# Reshaping a nanobody's interface with a Ruminococcus DUF7716 protein

The starting design is a 118-residue nanobody that uses all three of its binding loops (CDRs) to meet a DUF7716 domain-containing protein from Ruminococcus. Every structure and binding outcome here is a computed prediction, not an experimental result.

Target sequence: MLKDRILTFEELIKELLSVYNDDGEIVDDGWTVYYKDVKKIKKTTECCISDSIIVTDDDEEVYPSFAVQNDMDSYVTDEIIVDVITEYLMEKSKPTVNQLIDAINYYLENDCFIYVEADDNAYKKPQIVIEKEITDKRVLMKIRKAFSLEIPLGEFVEQTRNIPYIIDVKLTLPEAKRIVKNNELKDYVTVKF

Starting nanobody: QVQLQESGGGLVQAGGSLRLSCAASGTSIILYWMGWYRQAPGKERELVAGINLVNITNYADSVKSRFTISRDNAKNTVYLQMNSLKPEDTAVYYCAAVSVDDSDRLYWGQGTQVTVSS

In silico complex, binder last:
Amino acid sequence: MLKDRILTFEELIKELLSVYNDDGEIVDDGWTVYYKDVKKIKKTTECCISDSIIVTDDDEEVYPSFAVQNDMDSYVTDEIIVDVITEYLMEKSKPTVNQLIDAINYYLENDCFIYVEADDNAYKKPQIVIEKEITDKRVLMKIRKAFSLEIPLGEFVEQTRNIPYIIDVKLTLPEAKRIVKNNELKDYVTVKF
Amino acid sequence: QVQLQESGGGLVQAGGSLRLSCAASGTSIILYWMGWYRQAPGKERELVAGINLVNITNYADSVKSRFTISRDNAKNTVYLQMNSLKPEDTAVYYCAAVSVDDSDRLYWGQGTQVTVSS
């Protein structure tokens, strides 16, 4: 993401939408969106992308110099804004910029994703899949713990010999992708539709 | 703004296959939902397949497992691979696009005829 320039939220959303890869992910991380404190974010609200907020040992938040210079005292992290947009796109095929901004405002106010009634057509739940046999039991242990699977490890080892293996858990797409990322499981576990 | 041109239609026997293409011009389709609709004589135009900005697809129940929509943003083109065609698939097929700027505005191509003979 190009940092330290003034955008509107409309421009920001369109840039984010244009950098999704073929797997439906934005892989660029380590950035944060900064903006002036407002009751509601609008398409015209000014913002910038800069480095992630730094939290000191005393729990103080340190803003990047560009954000400070432009009086930007509110932020939304890369993980949050990408997760909100991605979850919305999983439920609705034809988003507008305003609908995506409404979803962001909803999350910031309620600390949860906005409810979106799914399209009438064939919405698929994400599948969490092991596509190739994993012979390293340490990796299988990590997967079992990461997804909080109740299956005993020995049984999990046996079942995952049958590829593809579907991990049967009730997770949203952002939750599943976050677990894969946070546990460094990208080479072993695929989240697909 | 966006302009759409379909190609690849024609006459095919039942059980056959066709691949439709929709070439877009005037703007990039990267910020567009893209879809295929069809209209048989005397019937309403119906959604056949759609693909959104992050490549999530949906299909009408009548074409599931037989049809595959795909997009190639670098070529500004959307495809519909139609396999195991049935006489009931006979229709004019239309490419459609919806921008993130206005979800109520569909942009349409001119259509391409698909005829499946028994």
């Amino acid at each position: 993401m190009l940092k330290d320039r003034i955008l509107t939220f409309e421009e920001l959303i369109k840039e984010l939408l244009s950098v999704y890869n073929d797997d439906g992910e934005i892989v660029d991380d380590g950035w944060t969106v900064y903006y002036k404190d407002v009751k509601k974010i609008k398409k015209t609200t000014e913002c910038c992308i800069s480095d992630s907020i730094i939290v000191t040992d005393d729990d103080e938040e340190v803003y990047p110099s560009f954000a400070v210079q432009n009086d930007m005292d509110s932020y939304v992290t890369d993980e949050i804004i990408v997760d909100v947009i991605t979850e919305y796109l999983m439920e609705k095929s034809k988003p507008t910029v305003n609908q995506l901004i409404d979803a962001i405002n909803y999350y910031l106010e309620n600390d949860c994703f906005i409810y979106v009634e799914a399209d009438d057509n064939a919405y698929k739940k994400p599948q969490i899949v092991i596509e190739k046999e994993i012979t390293d039991k340490r990796v299988l242990m990590k997967i079992r713990k990461a997804f909080s699977l109740e299956i005993p490890l020995g049984e999990f080892v046996e079942q995952t010999r049958n590829i593809p293996y579907i991990i049967d858990v009730k997770l949203t797409l952002p939750e599943a992708k976050r677990i894969v990322k946070n546990n460094e499981l990208k080479d072993y576990v695929t989240v697909k539709f | 703004q966006v302009q759409l041109q379909e190609s690849g239609g024609g006459l095919v026997q039942a059980g056959g296959s066709l691949r439709l293409s929709c070439a877009a011009s005037g703007t990039s389709i990267i910020l567009y939902w893209m879809g295929w609709y069809r209209q048989a004589p005397g019937k309403e135009r119906e959604l056949v397949a759609g693909i959104n900005l992050v490549n999530i697809t949906n299909y009408a129940d009548s074409v599931k497992s037989r049809f595959t929509i795909s997009r190639d943003n670098a070529k500004n083109t959307v495809y519909l691979q139609m396999n195991s065609l049935k006489p009931e698939d006979t229709a004019v097929y239309y490419c459609a696009a919806v921008s993130v700027d206005d979800s109520d505005r569909l942009y349409w191509g001119q259509g391409t005829q698909v005829t499946v003979s028994s």

Numbering runs sequentially along each chain, without an antibody scheme.

In CDR1, Ile30 and Leu31 lie along a target helix bearing Lys14, Leu17 and Ser18, while Trp33 covers target Ser93 and Lys94. In CDR2, Leu53, Val54 and Ile56 meet a greasy patch formed by target Leu17, Tyr20, Leu89 and Met90, and Asn52 hydrogen-bonds to the backbone of that Leu89. In CDR3, Val98 rests against target Lys94, Val100 shares a backbone hydrogen bond with target Val97, and Asp101 forms a salt bridge with target Lys14, close to the like-charged Glu10.

Every swap is in the nanobody. Each design is built on and compared with the baseline, the best design so far.

## Asn55Tyr, Ser99Met and Asp101Glu

Problem: Would you expect Asn55Tyr, Ser99Met and Asp101Glu to destabilise the complex?

Solution: Yes, it is predicted to be much less stable. Tyr55 gains contact with target Asp22, but Met99 finds no lasting partner, and the longer Glu101 touches target Lys14 without the salt bridge. The nanobody shifts, and Val100 loses its hold on target Val97. Weakened CDR3 anchoring may be the cause.

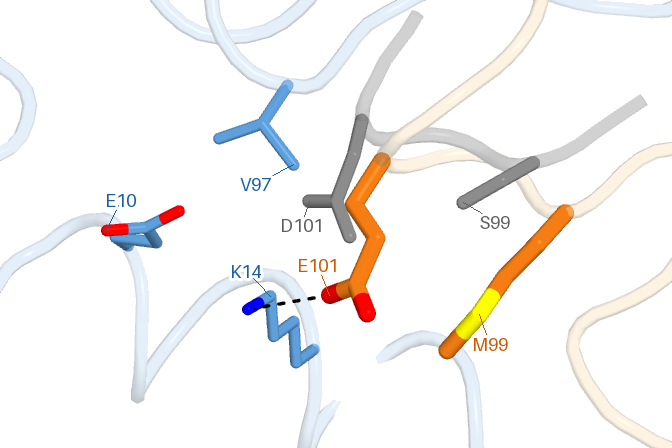
Asp101Glu and Ser99Met near target Glu10, Lys14 and Val97, with old side chains gray, new ones orange and target residues blue. Dashes in these pictures mark polar contacts in a single prediction; the discussion ignores those that don't recur across predictions.

## Val100Ala, Asp101Gln and Ser103Asp

Problem: How does the Val100Ala, Asp101Gln and Ser103Asp design bind compared with the baseline?

Solution: It is predicted to bind far more weakly. No reliable placement emerges, so only the old contacts offer clues. Alanine has less surface to offer target Val97, and neutral glutamine cannot form a salt bridge with target Lys14. Ser103 only grazed the target.

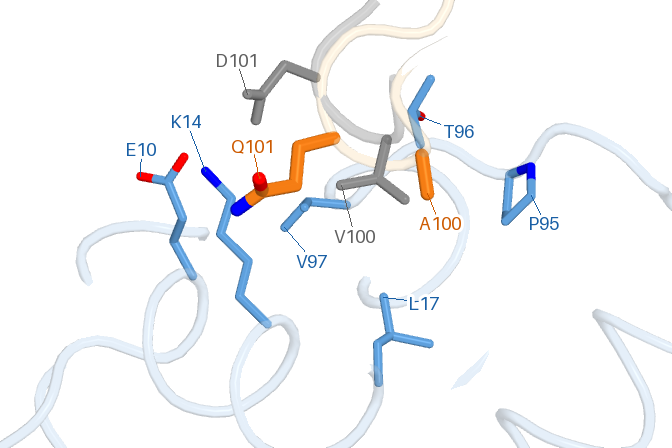
Val100Ala and Asp101Gln, laid onto the earlier design's pose, near target Lys14 and Val97.

## Trp33Asp, Ile56Leu and Asp102Gln

Problem: Is the design with Trp33Asp, Ile56Leu and Asp102Gln a poorer binder than the baseline?

Solution: Yes, a much poorer one is predicted, and its position is uncertain. Replacing the broad ring over target Ser93 and Lys94 with a small acid is a plausible cause. However, leucine also changes the shape facing target Met90. Asp102 had no stable contact to lose.

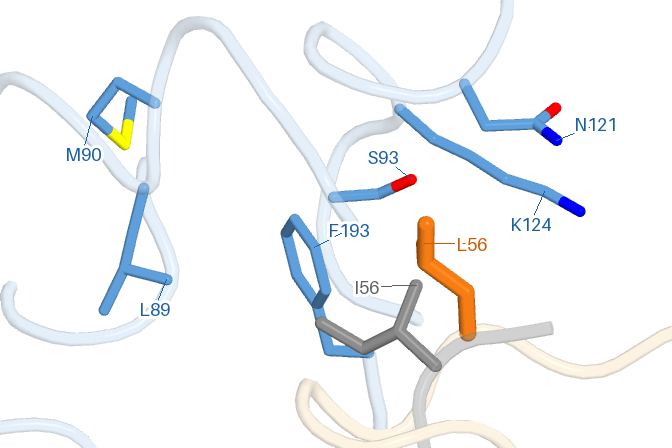
Ile56Leu near target Leu89, Met90 and Phe193.

## Asn52Ser, Asn55Asp and Asp101Asn

Problem: Would you expect Asn52Ser, Asn55Asp and Asp101Asn to destabilise the complex?

Solution: Yes, a large loss of stability is predicted, with no dependable pose. Serine may be too short to reach the backbone of target Leu89, Asp55 could repel target Asp22, and Asn101 lacks the charge that paired with target Lys14.

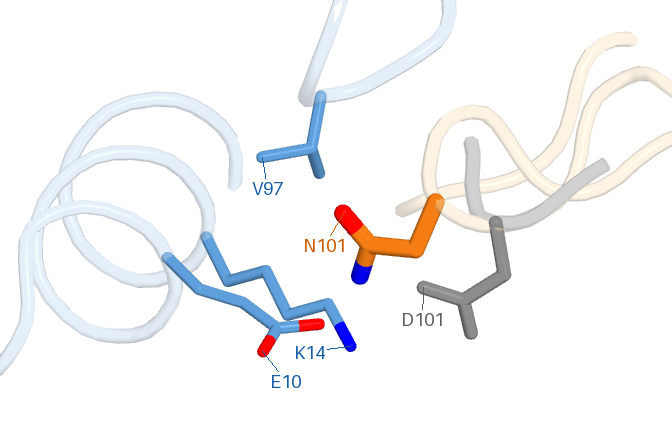
Asp101Asn, laid onto the earlier design's pose, near target Glu10 and Lys14.

## Ile30Arg, Leu53Ile and Asp101Glu

Problem: How does the Ile30Arg, Leu53Ile and Asp101Glu design bind compared with the baseline?

Solution: Predicted binding is far weaker. Arg30 adds hydrogen bonds to the backbone of target Ser18 and Tyr20, Ile53 reaches target Leu89 as well as Leu17, and Glu101 keeps the salt bridge. The nanobody shifts, but these favorable-looking contacts do not explain the drop.

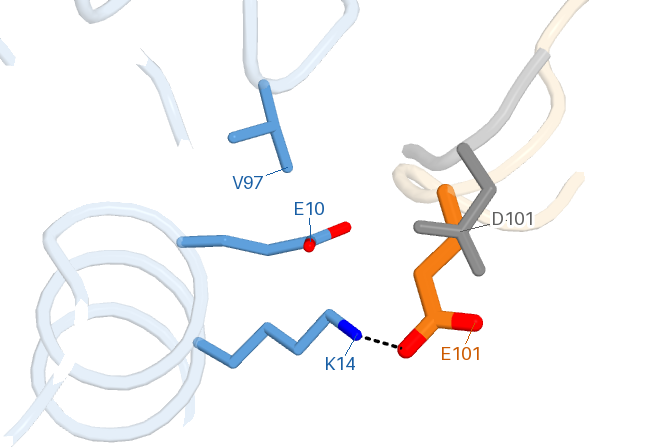
Asp101Glu near target Glu10, Lys14 and Val97.

## Val54Ile

Problem: Is the Val54Ile design a poorer binder than the baseline?

Solution: No, it is predicted to be a better binder. Isoleucine keeps valine's contacts with target Tyr20 and Leu89, and, one carbon larger, also reaches Thr86. It probably fills this mostly nonpolar spot more completely. Elsewhere, nanobody Ser103 settles against target Lys94. Val54Ile enters the baseline.

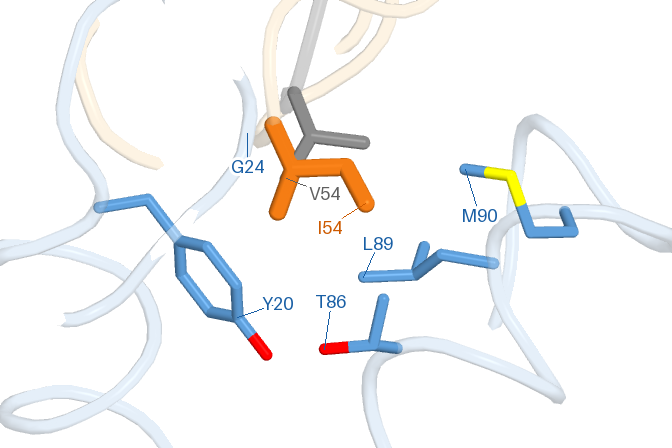
Val54Ile among target Tyr20, Thr86 and Leu89.

## Leu53Pro, Val98Ala and Leu106Phe

Problem: Would you expect Leu53Pro, Val98Ala and Leu106Phe to destabilise the complex?

Solution: Yes, it is likely to be strongly destabilised. Pro53 only brushes target Leu17, and Ala98 loses target Lys94. Phe106 picks up that lysine and nanobody Asp102 gains a salt bridge with target Lys43, but these gains apparently cannot offset the lost packing.

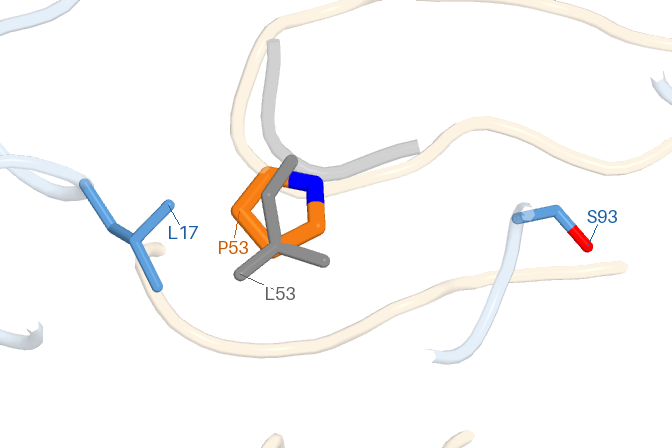
Leu53Pro near target Leu17 and Ser93.

## Ile54Gln, Asn58Trp and Ser103Thr

Problem: How does the Ile54Gln, Asn58Trp and Ser103Thr design bind compared with the baseline?

Solution: It is expected to bind far more weakly, and cannot be placed with confidence. A polar amide probably suits target Tyr20 and Leu89 less well than isoleucine does. The bulky Trp58, or the added methyl of Thr103 near target Lys94, could also contribute.

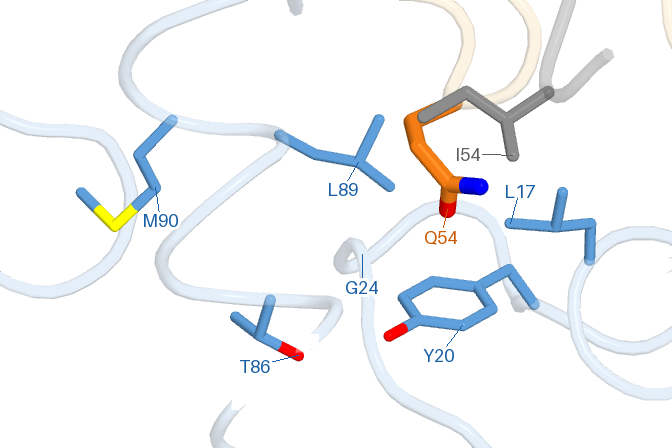
Ile54Gln among target Tyr20, Thr86 and Leu89.

## Ile56Leu, Thr57Ile and Ser103Arg

Problem: Is the design with Ile56Leu, Thr57Ile and Ser103Arg a poorer binder than the baseline?

Solution: Yes, it is predicted to be much poorer, with no trustworthy pose. Ile56 sat against target Met90 and Phe193, where leucine's different branching may fit less well. Arg103 could bring positive charge beside target Lys94. Thr57 had only a glancing contact.

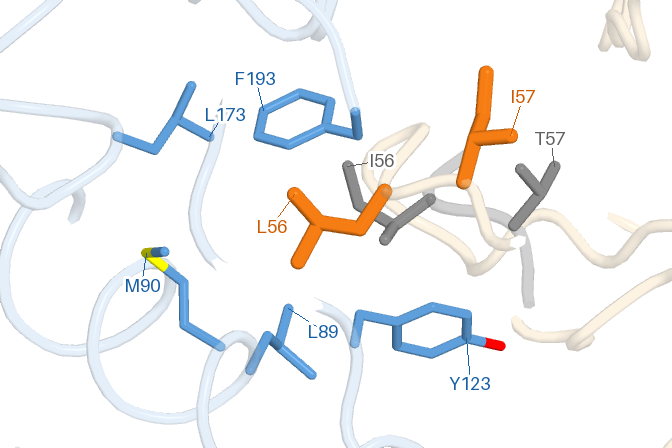
Ile56Leu and Thr57Ile near target Met90, Tyr123 and Phe193.

## Ser103Trp

Problem: Would you expect Ser103Trp to destabilise the complex?

Solution: Yes, the modelled complex is far less stable. Serine touched target Lys94, whereas tryptophan spreads across Lys94, Pro95 and Thr96 and hydrogen-bonds to the backbone there. The contacts do not account for the loss, though the large ring might strain CDR3. Even for a single swap, more contact need not mean a better design.

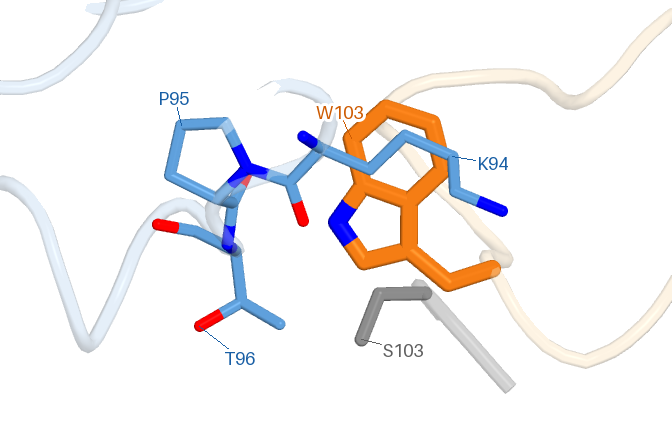
Ser103Trp beside target Lys94, Pro95 and Thr96.

## Ile30Val, Leu31Phe and Val98Pro

Problem: How does the Ile30Val, Leu31Phe and Val98Pro design bind compared with the baseline?

Solution: It binds far more weakly in the prediction. Val30 and Pro98 stay in contact, but Phe31 gives up leucine's hold on target Lys14 and Leu17. The pose moves, and Val100 separates from target Val97. The ring may fit the helix poorly, or proline may distort CDR3.

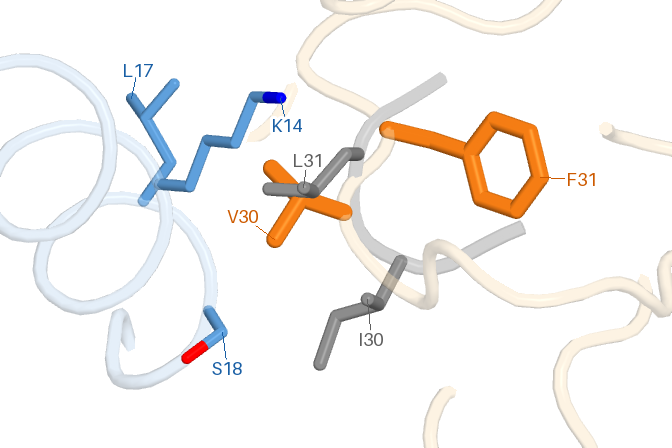
Ile30Val and Leu31Phe near target Lys14, Leu17 and Ser18.

## Asn55Tyr, Tyr59Phe and Leu106Tyr

Problem: Is the design with Asn55Tyr, Tyr59Phe and Leu106Tyr a poorer binder than the baseline?

Solution: No, it is computed to be a better one. Tyr55 lies against target Asn21 and Asp22, which asparagine only skimmed. Tyr106 reaches target Lys94, which leucine did not, while Phe59 makes just fleeting contact. Tyrosine's broad ring and polar tip plausibly suit both polar sites, though neither swap is tested alone. Asn55Tyr also appeared in the first design, so its companions may have caused that loss. All three swaps join the baseline.

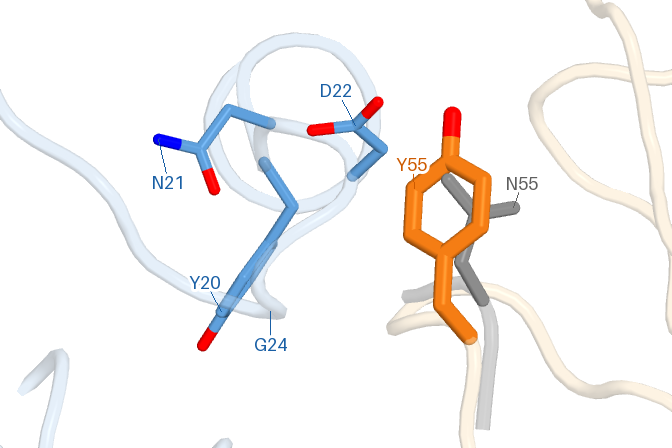
Asn55Tyr beside target Tyr20, Asn21 and Asp22.

## Asn52Leu, Val98Arg and Tyr106Ser

Problem: Would you expect Asn52Leu, Val98Arg and Tyr106Ser to destabilise the complex?

Solution: Yes, stability is predicted to fall sharply, and the pose is unresolved. Leucine's side chain cannot hydrogen-bond to target Leu89. Arg98 could repel target Lys94, and Ser106 lacks the ring that lay against it.

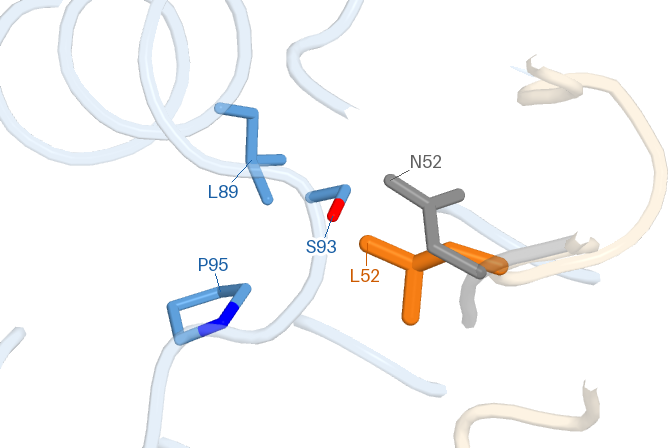
Asn52Leu near target Leu89 and Ser93.

## Leu53Ile, Thr57Gln and Asn58Glu

Problem: How does the Leu53Ile, Thr57Gln and Asn58Glu design bind compared with the baseline?

Solution: It is predicted to bind more tightly. Ile53 keeps the contact with target Leu17, and Gln57 stays peripheral. Glu58 still touches target Ala122 but trades asparagine's hydrogen bond to the Asn121 backbone for one to target Ser93. That bond may outweigh repulsion from nearby target Asp119, although nanobody Val100 also gains contact with target Thr96, so the credit is uncertain. All three swaps carry forward.

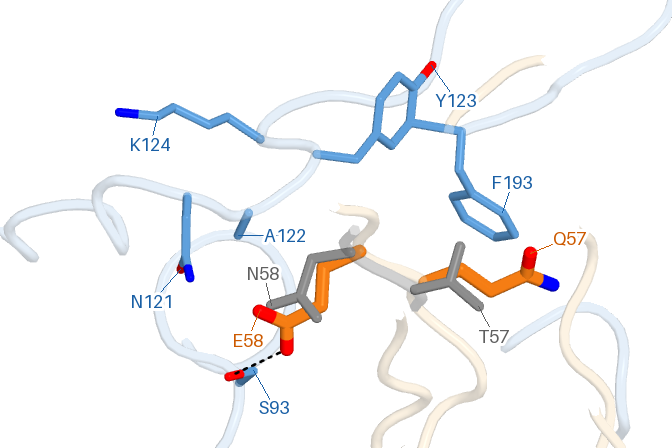
Asn58Glu and Thr57Gln near target Ser93, Asn121, Ala122 and Tyr123.

## Trp33Ser, Asn52Thr and Phe59Asp

Problem: Is the design with Trp33Ser, Asn52Thr and Phe59Asp a poorer binder than the baseline?

Solution: Yes, it is expected to be far poorer, and no convincing placement is found. Serine cannot cover target Ser93 and Lys94 as tryptophan does, and threonine may miss the backbone of target Leu89. Phe59 was only at the fringe of the interface.

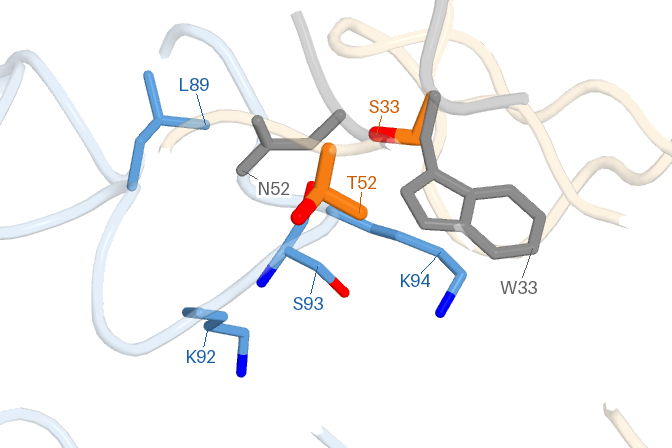
Asn52Thr and Trp33Ser, laid onto the earlier design's pose, near target Leu89, Ser93 and Lys94.

## The best design

The best design carries Leu53Ile, Val54Ile, Asn55Tyr, Thr57Gln, Asn58Glu, Tyr59Phe and Leu106Tyr. It is predicted to bind far better than the start, and its interface is modelled with confidence.

Final nanobody: QVQLQESGGGLVQAGGSLRLSCAASGTSIILYWMGWYRQAPGKERELVAGINIIYIQEFADSVKSRFTISRDNAKNTVYLQMNSLKPEDTAVYYCAAVSVDDSDRYYWGQGTQVTVSS

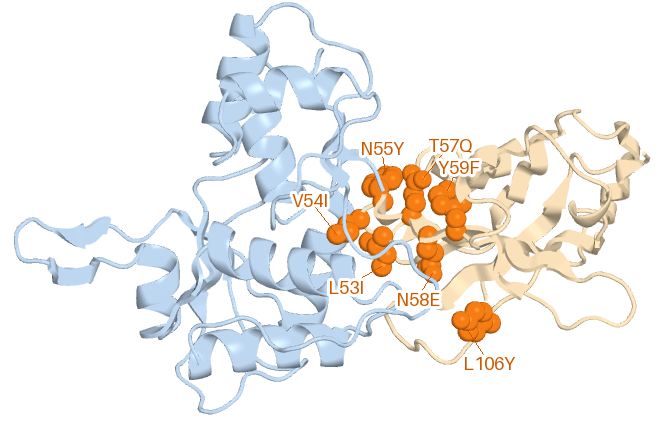
The whole final complex, with the target pale blue, the nanobody pale orange and side chains that differ from the start as orange spheres.

## What this target wants

The predictions favor branched, nonpolar side chains at nanobody positions 53, 54 and 56, against target Leu17, Tyr20, Leu89 and Met90. Isoleucine at 54 is the only gain isolated to one swap. Around this core, they favor designs with tyrosine at 55 beside target Asn21 and Asp22, tyrosine at 106 against target Lys94, and glutamate at 58 bonding to target Ser93.

They also favor keeping the nanobody's original anchors: Ile30 and Leu31 on the helix, Trp33 and Val98 against target Lys94, Asn52 and Val100 for their hydrogen bonds to the target backbone, and Asp101 for its salt bridge. Every design that alters one fares far worse, though always alongside other swaps.

On the same evidence, avoid proline at 53 or 98, a polar residue at 54, leucine at 56 and arginine near target Lys94. Keep serine at 103, where tryptophan alone brings a large predicted loss despite touching more of the target.